# Side-chain swaps in an antibody Fv modelled against pig liver fatty acid-binding protein

A lone phenylalanine was the only aromatic residue at the site studied on pig liver fatty acid-binding protein, a surface of helices, strands and loops where aliphatic and charged side chains mingled. All structures and binding effects described here were computed, and none was measured.

Target sequence: MNFSGKYQVQSQENFEAFMKAVGLPDELIQKGKDIKGTSEIVQNGKHFKLTITTGSKVVQNEFTLGEECEMETLTGEKVKTVVQLEGDNKLVTTFKGIKSVTELNGDIITSTMTLGDIVFKRISKRI

Starting Fv: VH: QVQLVQSGAEVKKPGASVKVSCKASGYTLTTFSAHWVRQAPGQGLEWMGRIVPAVNIPKYAPRLQDRVTMTRDTSTSTVYMELSSLRSEDTAVYYCARYRFEKNSVIQYWGQGTTVTVSS VL: DVVMTQSPLSLPVTLGQPASISCKSSQSLLSWFDVTVLNWFQQRPGQSPRRLIYEASKRASGVPDRFSGSGSGTDFTLKISRVEAEDVGVYYCMQSFQDLRTFGQGTRLEIK

A model of the two together, with the target as the first chain:
Amino acid sequence: MNFSGKYQVQSQENFEAFMKAVGLPDELIQKGKDIKGTSEIVQNGKHFKLTITTGSKVVQNEFTLGEECEMETLTGEKVKTVVQLEGDNKLVTTFKGIKSVTELNGDIITSTMTLGDIVFKRISKRI
Amino acid sequence: QVQLVQSGAEVKKPGASVKVSCKASGYTLTTFSAHWVRQAPGQGLEWMGRIVPAVNIPKYAPRLQDRVTMTRDTSTSTVYMELSSLRSEDTAVYYCARYRFEKNSVIQYWGQGTTVTVSS
Amino acid sequence: DVVMTQSPLSLPVTLGQPASISCKSSQSLLSWFDVTVLNWFQQRPGQSPRRLIYEASKRASGVPDRFSGSGSGTDFTLKISRVEAEDVGVYYCMQSFQDLRTFGQGTRLEIK
């Protein structure tokens, strides 16, 4: 399974509730709940480069499956985590009590982030 | 009317700790972030950190990260800031603030300030 | 670390006249979702601070329209169109990039 491609956000569920719970500044939440961003994934073997574009802002992160990495969260915090591939289509990681699952099915990526009882879901389509 | 009431003034010796409380009266502010800002005599404002009470997740200024702890008690609508290993440079007025941004506004509340004096 | 630099540090102004305060950040304050995370605070003598401006140019609730903010990237300005006696105090810019905050040094506004 190859995650490489450009993806357009189609929908988001529980964005505001989740982002408030993780401490994203409210001014970002109020803008972000209506903005549909894009992302690009470049996968080379176990190595991933993620590029997220929201308006004029571009943020890049890199990781290698199974190896500890440092990633920048939405709050600007840098966290150490390990991203694992489960099965052939799920990227799974946990950081700061948040479980993140990114699942690729065909041209659709479903990202789910869980913190306690709050479940954020984002659906993106390969373009 | 919502007010934030902070605990009273403290006088401490170097090396001690201080814990300042900030209670919201008459209203629940669970969806408001809680920030601590201090001001040494004659000096400007210094952001110390913030906590999100709903999930109890703090973020601290890097300069203070090793000495500051922020906590909350949602049942009493109270947030706390504890600063350890006090030095004379920690003498300041300590303010708590609670904010929530709306689409076209920001709602803010400030405590009255708590004077902490660190002297030999 | 993002460094915020204000000028002037002391600003004597005649009542009824405009005032302008500059703030420069050591890096761009453009964040996620095209939000510029630059804020202005006012602290009147003997009082707690209060936020006047957020997102570089938006007024907080209850802030008079004589206060306006402008700028983008690294250069920002707070303007008071007509200074009133109650405007005496210290004005701080503050960045909130990456969920960290740093204040500028402050600008003391006084009536001359």

Residues were numbered sequentially along each chain, without an antibody numbering scheme. Initially, heavy-chain CDR-H2 lay against target Lys20 and Ala21, CDR-H3 met Asp26 and Glu27, and light-chain CDR-L1 reached between the Leu28 helix and the Thr54 strand. Each trial modified the best design so far, called the reference.

## Trial 1: heavy-chain V55K + light-chain F33L + D34E + D99R

Predicted binding with heavy-chain V55K + light-chain F33L + D34E + D99R worsened. Light-chain Phe33 had nestled among target residues including Phe15, Leu28 and Ile35, while light-chain Asp34 hydrogen-bonded to Ser56. The variant could not be placed reliably, so its contacts offered no explanation.

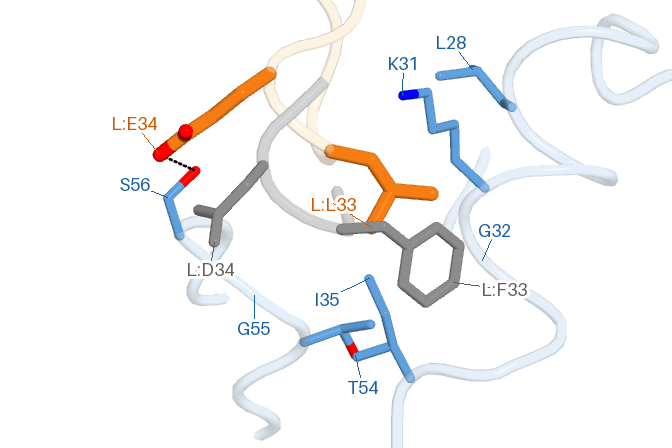
Light-chain F33L + D34E near target Leu28, Ile35 and Ser56, with old side chains gray, new ones orange and target residues blue. The close-ups each come from a single predicted structure, whose polar contacts are dashed; some don't hold up in repeat predictions, and the text doesn't count them.

## Trial 2: heavy-chain E102Q

For modelled binding, heavy-chain E102Q was inconsequential. Glutamate and glutamine both merely grazed target Gln30, suggesting that this peripheral charge contributed little.

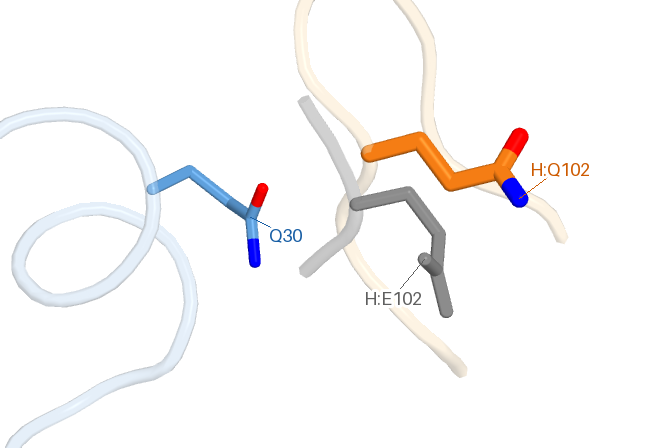
Heavy-chain E102Q beside target Gln30.

## Trial 3: heavy-chain V55Y

The computed outcome of heavy-chain V55Y was an improvement in binding. Valine had touched target Ala21, whereas tyrosine reached Ala17, Lys20 and Ile118. Its broad ring probably covered nonpolar surface between helix and strand that valine could not span. This design became the reference, with some light-chain contacts also rearranged.

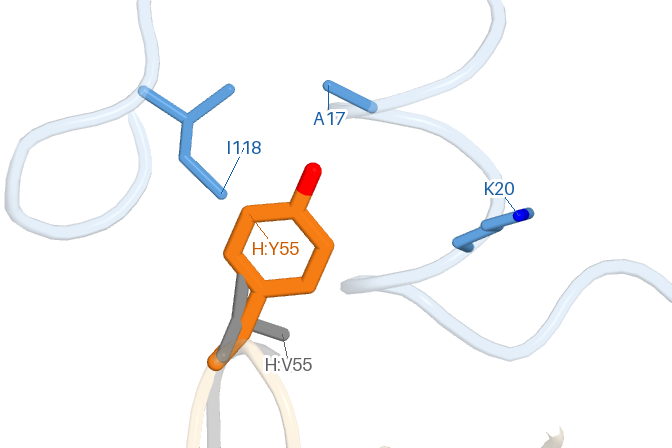
Heavy-chain V55Y near target Ala17, Lys20 and Ile118, with the old binder superimposed on the new pose.

## Trial 4: heavy-chain F101S + light-chain W32E + F33Y + D99E

The predicted effect of heavy-chain F101S + light-chain W32E + F33Y + D99E on binding was unfavorable. Light-chain Trp32 had rested against target Ile52, Val59 and Leu74, while glutamate instead formed a salt bridge with Lys57. Heavy-chain Ser101 retained contact with target Asp26 and Glu27. Losing aromatic bulk at these positions may have outweighed the new polar interactions, although neither swap was isolated.

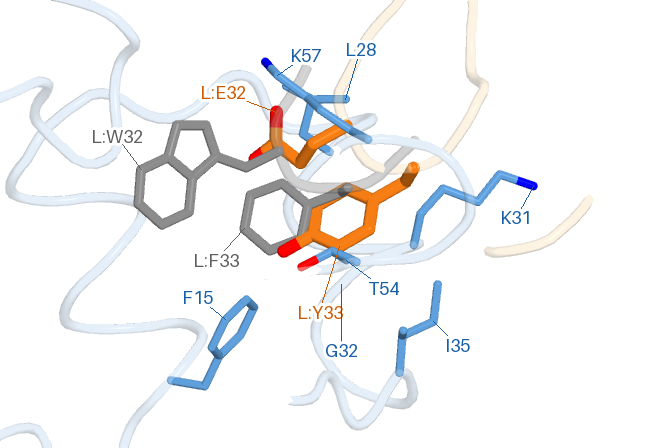
Light-chain W32E + F33Y near target Leu28, Thr54 and Lys57.

## Trial 5: heavy-chain I57V + light-chain W32Q

Heavy-chain I57V + light-chain W32Q seemed to hurt modelled binding. The shorter valine still touched target Ala21. Glutamine preserved tryptophan's hydrogen bonds to target Glu72 and the Thr73 backbone but lost Ile52 and the bond to Thr54. Reduced burial was a plausible cost, apparently not offset by a new salt bridge between heavy-chain Lys59 and target Glu77.

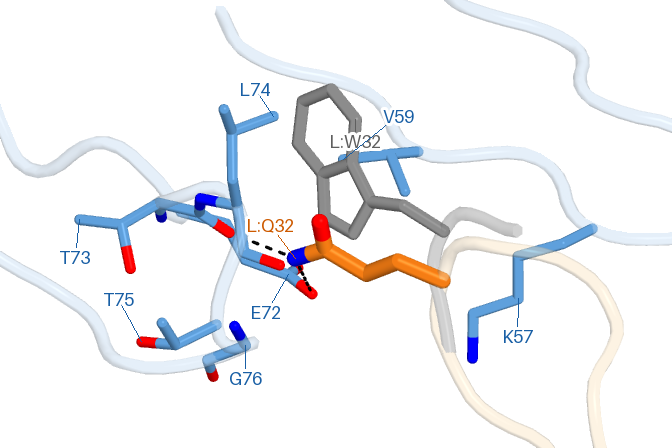
Light-chain W32Q near target Val59, Glu72, Thr73 and Leu74.

## Trial 6: light-chain F33Y

Light-chain F33Y was expected to make binding neither stronger nor weaker. The ring stayed against target Leu28 and Gly32, exchanging Phe15 and Leu24 for Lys31, Ile35 and Thr54. The trade appeared even, and the reference kept phenylalanine.

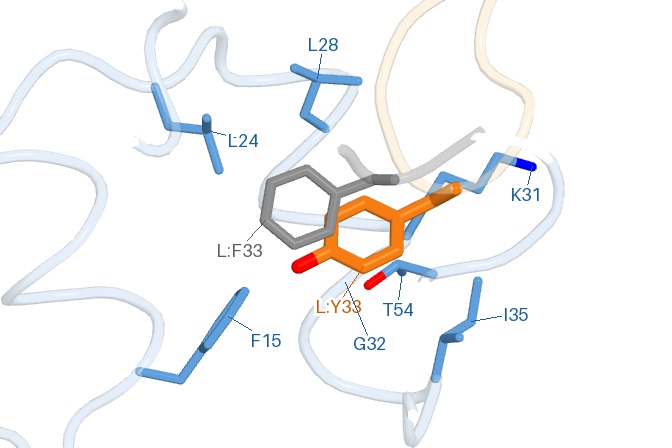
Light-chain F33Y among target Phe15, Leu28, Lys31 and Ile35.

## Trial 7: heavy-chain K59L + light-chain D34A + K58E + Q98S

Predicted binding with heavy-chain K59L + light-chain D34A + K58E + Q98S held. On the light chain, Ala34 gave up hydrogen bonding to target Ser56, Glu58 removed a positive charge near target Lys31, and Ser98 bonded to the target's Thr75 backbone. Gains and losses may have cancelled, or each may have been small.

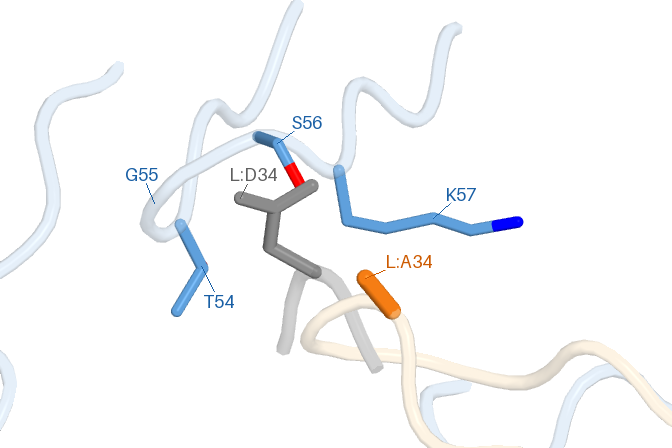
Light-chain D34A beside target Gly55 and Ser56.

## Trial 8: light-chain S31A + W32Q

For computed binding, light-chain S31A + W32Q made no appreciable difference. Alanine kept serine's contact with target Leu28. Glutamine left tryptophan's hydrophobic patch, touching target Leu28 and bonding to the Leu74 and Thr75 backbones. The pose shifted, and heavy-chain Lys103 gained a salt bridge with target Asp34, possibly compensating.

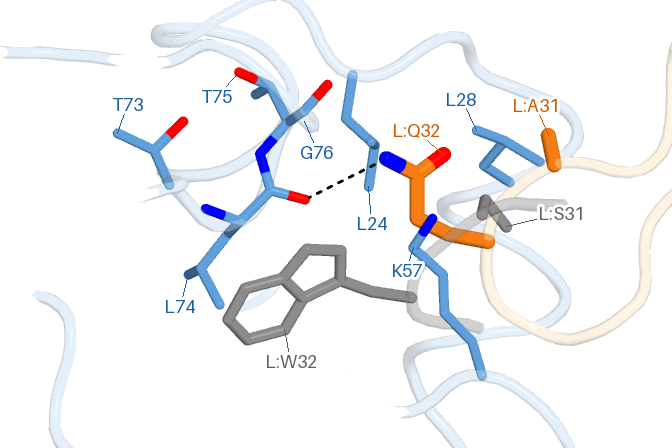
Light-chain S31A + W32Q near target Leu28, Leu74 and Thr75.

## Trial 9: heavy-chain Y55V + F101S + S105A + light-chain S31A

The outcome of heavy-chain Y55V + F101S + S105A + light-chain S31A was a loss of predicted binding. Heavy-chain Val55 touched target Ala21 and Ile118 but no longer reached Ala17 or Lys20. Heavy-chain Ser101 gained hydrogen bonds from its backbone to target Asp26 and Gln30. Undoing the tyrosine swap probably contributed, though the other changes could not be excluded.

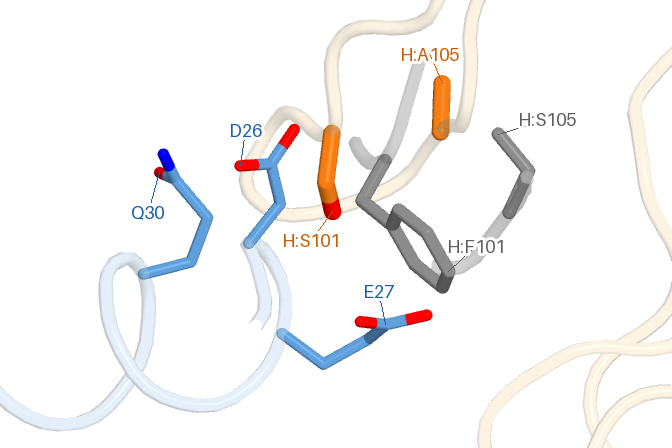
Heavy-chain F101S + S105A with target Asp26, Glu27 and Gln30.

## Trial 10: heavy-chain I57V + K103Y

The modelled effect of heavy-chain I57V + K103Y on binding was negligible. Valine again maintained contact with target Ala21, and tyrosine only brushed Gln30. This tolerance pointed to light-chain W32Q as the likelier liability in trial 5.

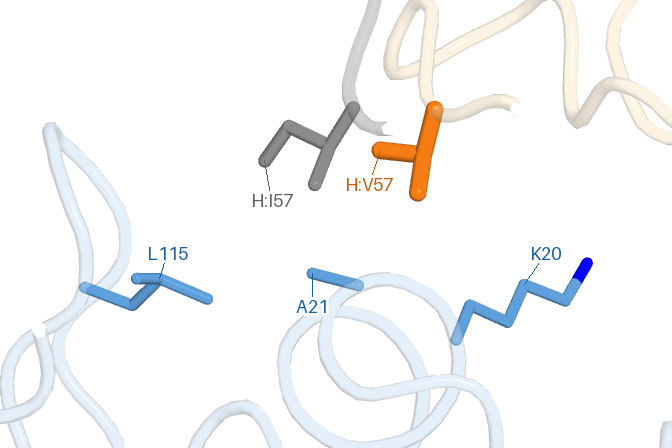
Heavy-chain I57V near target Lys20, Ala21 and Leu115.

## Trial 11: heavy-chain R50I + K59I + F101K + light-chain S96M

Heavy-chain R50I + K59I + F101K + light-chain S96M appeared to impair predicted binding. The hydrogen bond from heavy-chain Arg50 to the target's Lys20 backbone disappeared, as did the contact of heavy-chain Ile57 with Ala21. Heavy-chain Lys101 lay against target Asp26 and Glu27 without forming a salt bridge. New nonpolar contacts with target Val22 and Pro25 apparently failed to compensate.

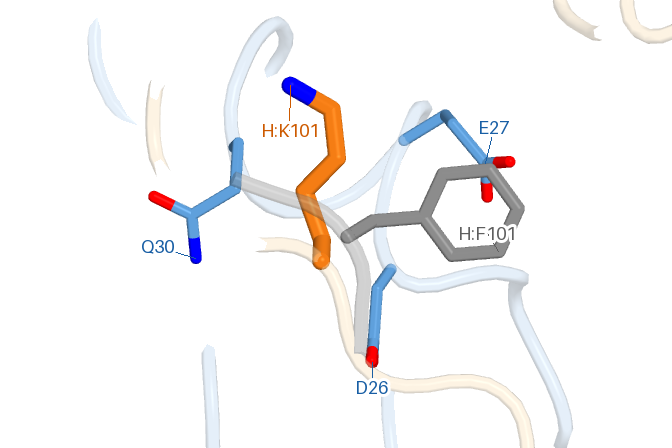
Heavy-chain F101K beside target Asp26, Glu27 and Gln30.

## Trial 12: heavy-chain Y55M

The expected effect of heavy-chain Y55M was weaker binding. Methionine retained target Ile118 but lost Ala17 and Lys20. Together with the valine result, this suggested that hydrophobicity alone was insufficient and that tyrosine's size and shape mattered.

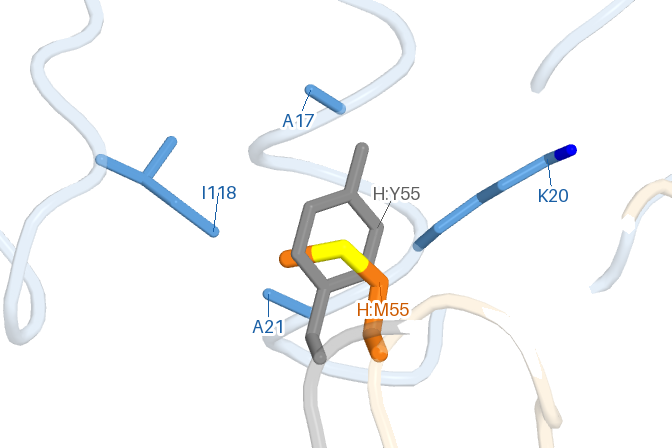
Heavy-chain Y55M near target Ala17, Lys20 and Ile118.

## Trial 13: heavy-chain E102R + light-chain F97Y

Computed binding with heavy-chain E102R + light-chain F97Y held steady. Tyrosine kept the ring contact with target Gly76 and added hydrogen bonds to Lys57 and Glu72, while arginine scarcely reached Glu27. Heavy-chain Tyr55 meanwhile lost target Ala17. That loss, or the cost of stripping water from polar groups, may have absorbed any gain.

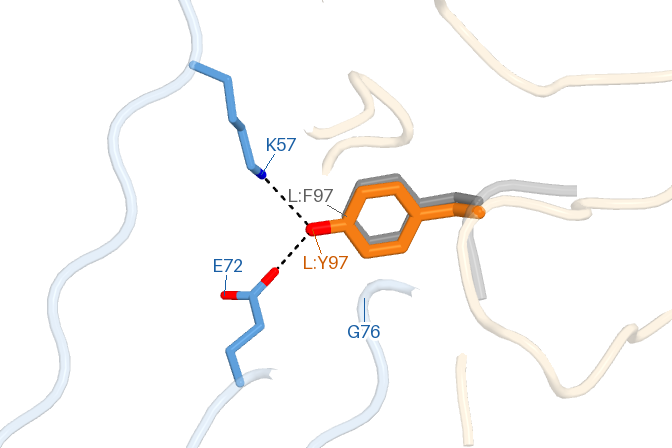
Light-chain F97Y near target Lys57, Glu72 and Gly76.

## Trial 14: light-chain F33Y + V37L + F97Y + D99E

For predicted binding, light-chain F33Y + V37L + F97Y + D99E was slightly beneficial. On the light chain, Leu37 extended valine's contact with target Leu28 to Pro25 and Glu27, Tyr33 bonded through its backbone to target Thr54, and Tyr97 bonded to target Lys57. The glutamate only skimmed target Val22 and Gly23. The longer leucine plausibly improved the fit, but credit belonged to the whole set, which entered the reference.

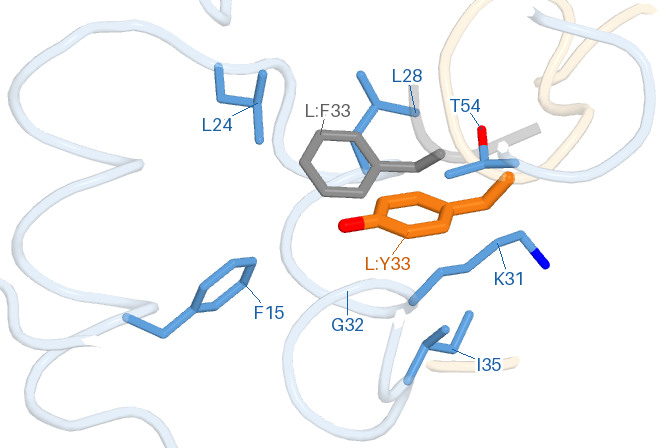
Light-chain F33Y among target Leu28, Lys31, Ile35 and Thr54.

## Trial 15: light-chain S31A + W32Q

On this reference, the outcome of light-chain S31A + W32Q was a slight improvement in modelled binding. Alanine remained against target Leu28. Glutamine kept the contact with target Thr54 and the bond to the Leu74 backbone, shedding tryptophan's other contacts, and light-chain Glu55 lost a salt bridge with target Lys31. These changes did not explain the gain. The pair, neutral in trial 8, was now carried forward.

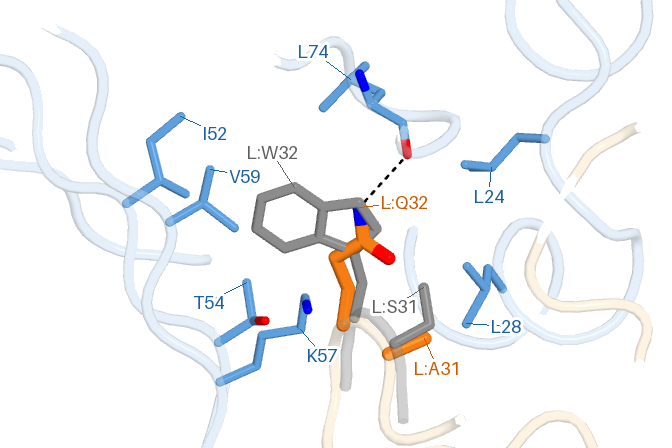
Light-chain S31A + W32Q near target Leu28, Thr54 and Leu74.

## Heavy-chain V55Y + light-chain S31A + W32Q + F33Y + V37L + F97Y + D99E

The best design combined the swaps of trials 3, 14 and 15. Its predicted binding was far better than that of the starting Fv, with moderate confidence in the modelled interface.

Final Fv: VH: QVQLVQSGAEVKKPGASVKVSCKASGYTLTTFSAHWVRQAPGQGLEWMGRIVPAYNIPKYAPRLQDRVTMTRDTSTSTVYMELSSLRSEDTAVYYCARYRFEKNSVIQYWGQGTTVTVSS VL: DVVMTQSPLSLPVTLGQPASISCKSSQSLLAQYDVTLLNWFQQRPGQSPRRLIYEASKRASGVPDRFSGSGSGTDFTLKISRVEAEDVGVYYCMQSYQELRTFGQGTRLEIK

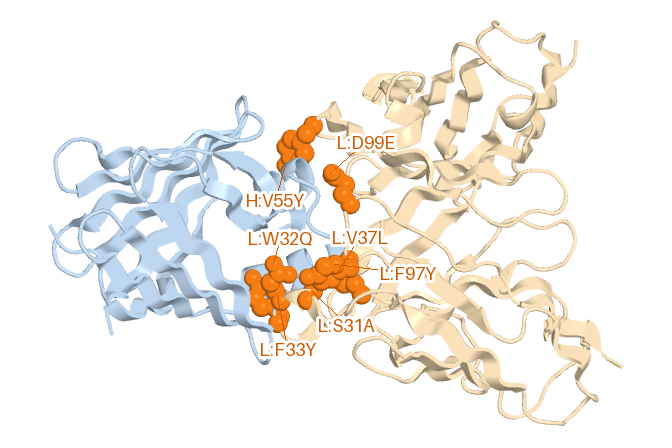
The final complex, with the target pale blue, the binder pale orange and side chains differing from the start as orange spheres.

The predictions most clearly favored tyrosine at heavy-chain position 55, spanning target Ala17 and Ile118. On the light chain, they accepted phenylalanine or tyrosine at 33 against the target's Leu28 helix, with a small residue at 31. Light-chain Leu37 near target Pro25 and light-chain Tyr97, offering a hydroxyl to target Lys57, were favored only within a combination. Light-chain position 32 accommodated tryptophan or, depending on the accompanying swaps, a glutamine bonding to the target backbone.

The predictions argued against valine or methionine at heavy-chain 55. More tentatively, since these swaps came only in groups, they discouraged glutamate at light-chain 32 and the removal of heavy-chain Arg50, which bonded to the target's Lys20 backbone, or heavy-chain Phe101, which covered target Asp26 and Glu27. Overall, they favored close-fitting side chains along the helices, whereas extra hydrogen bonds and salt bridges did not reliably strengthen predicted binding.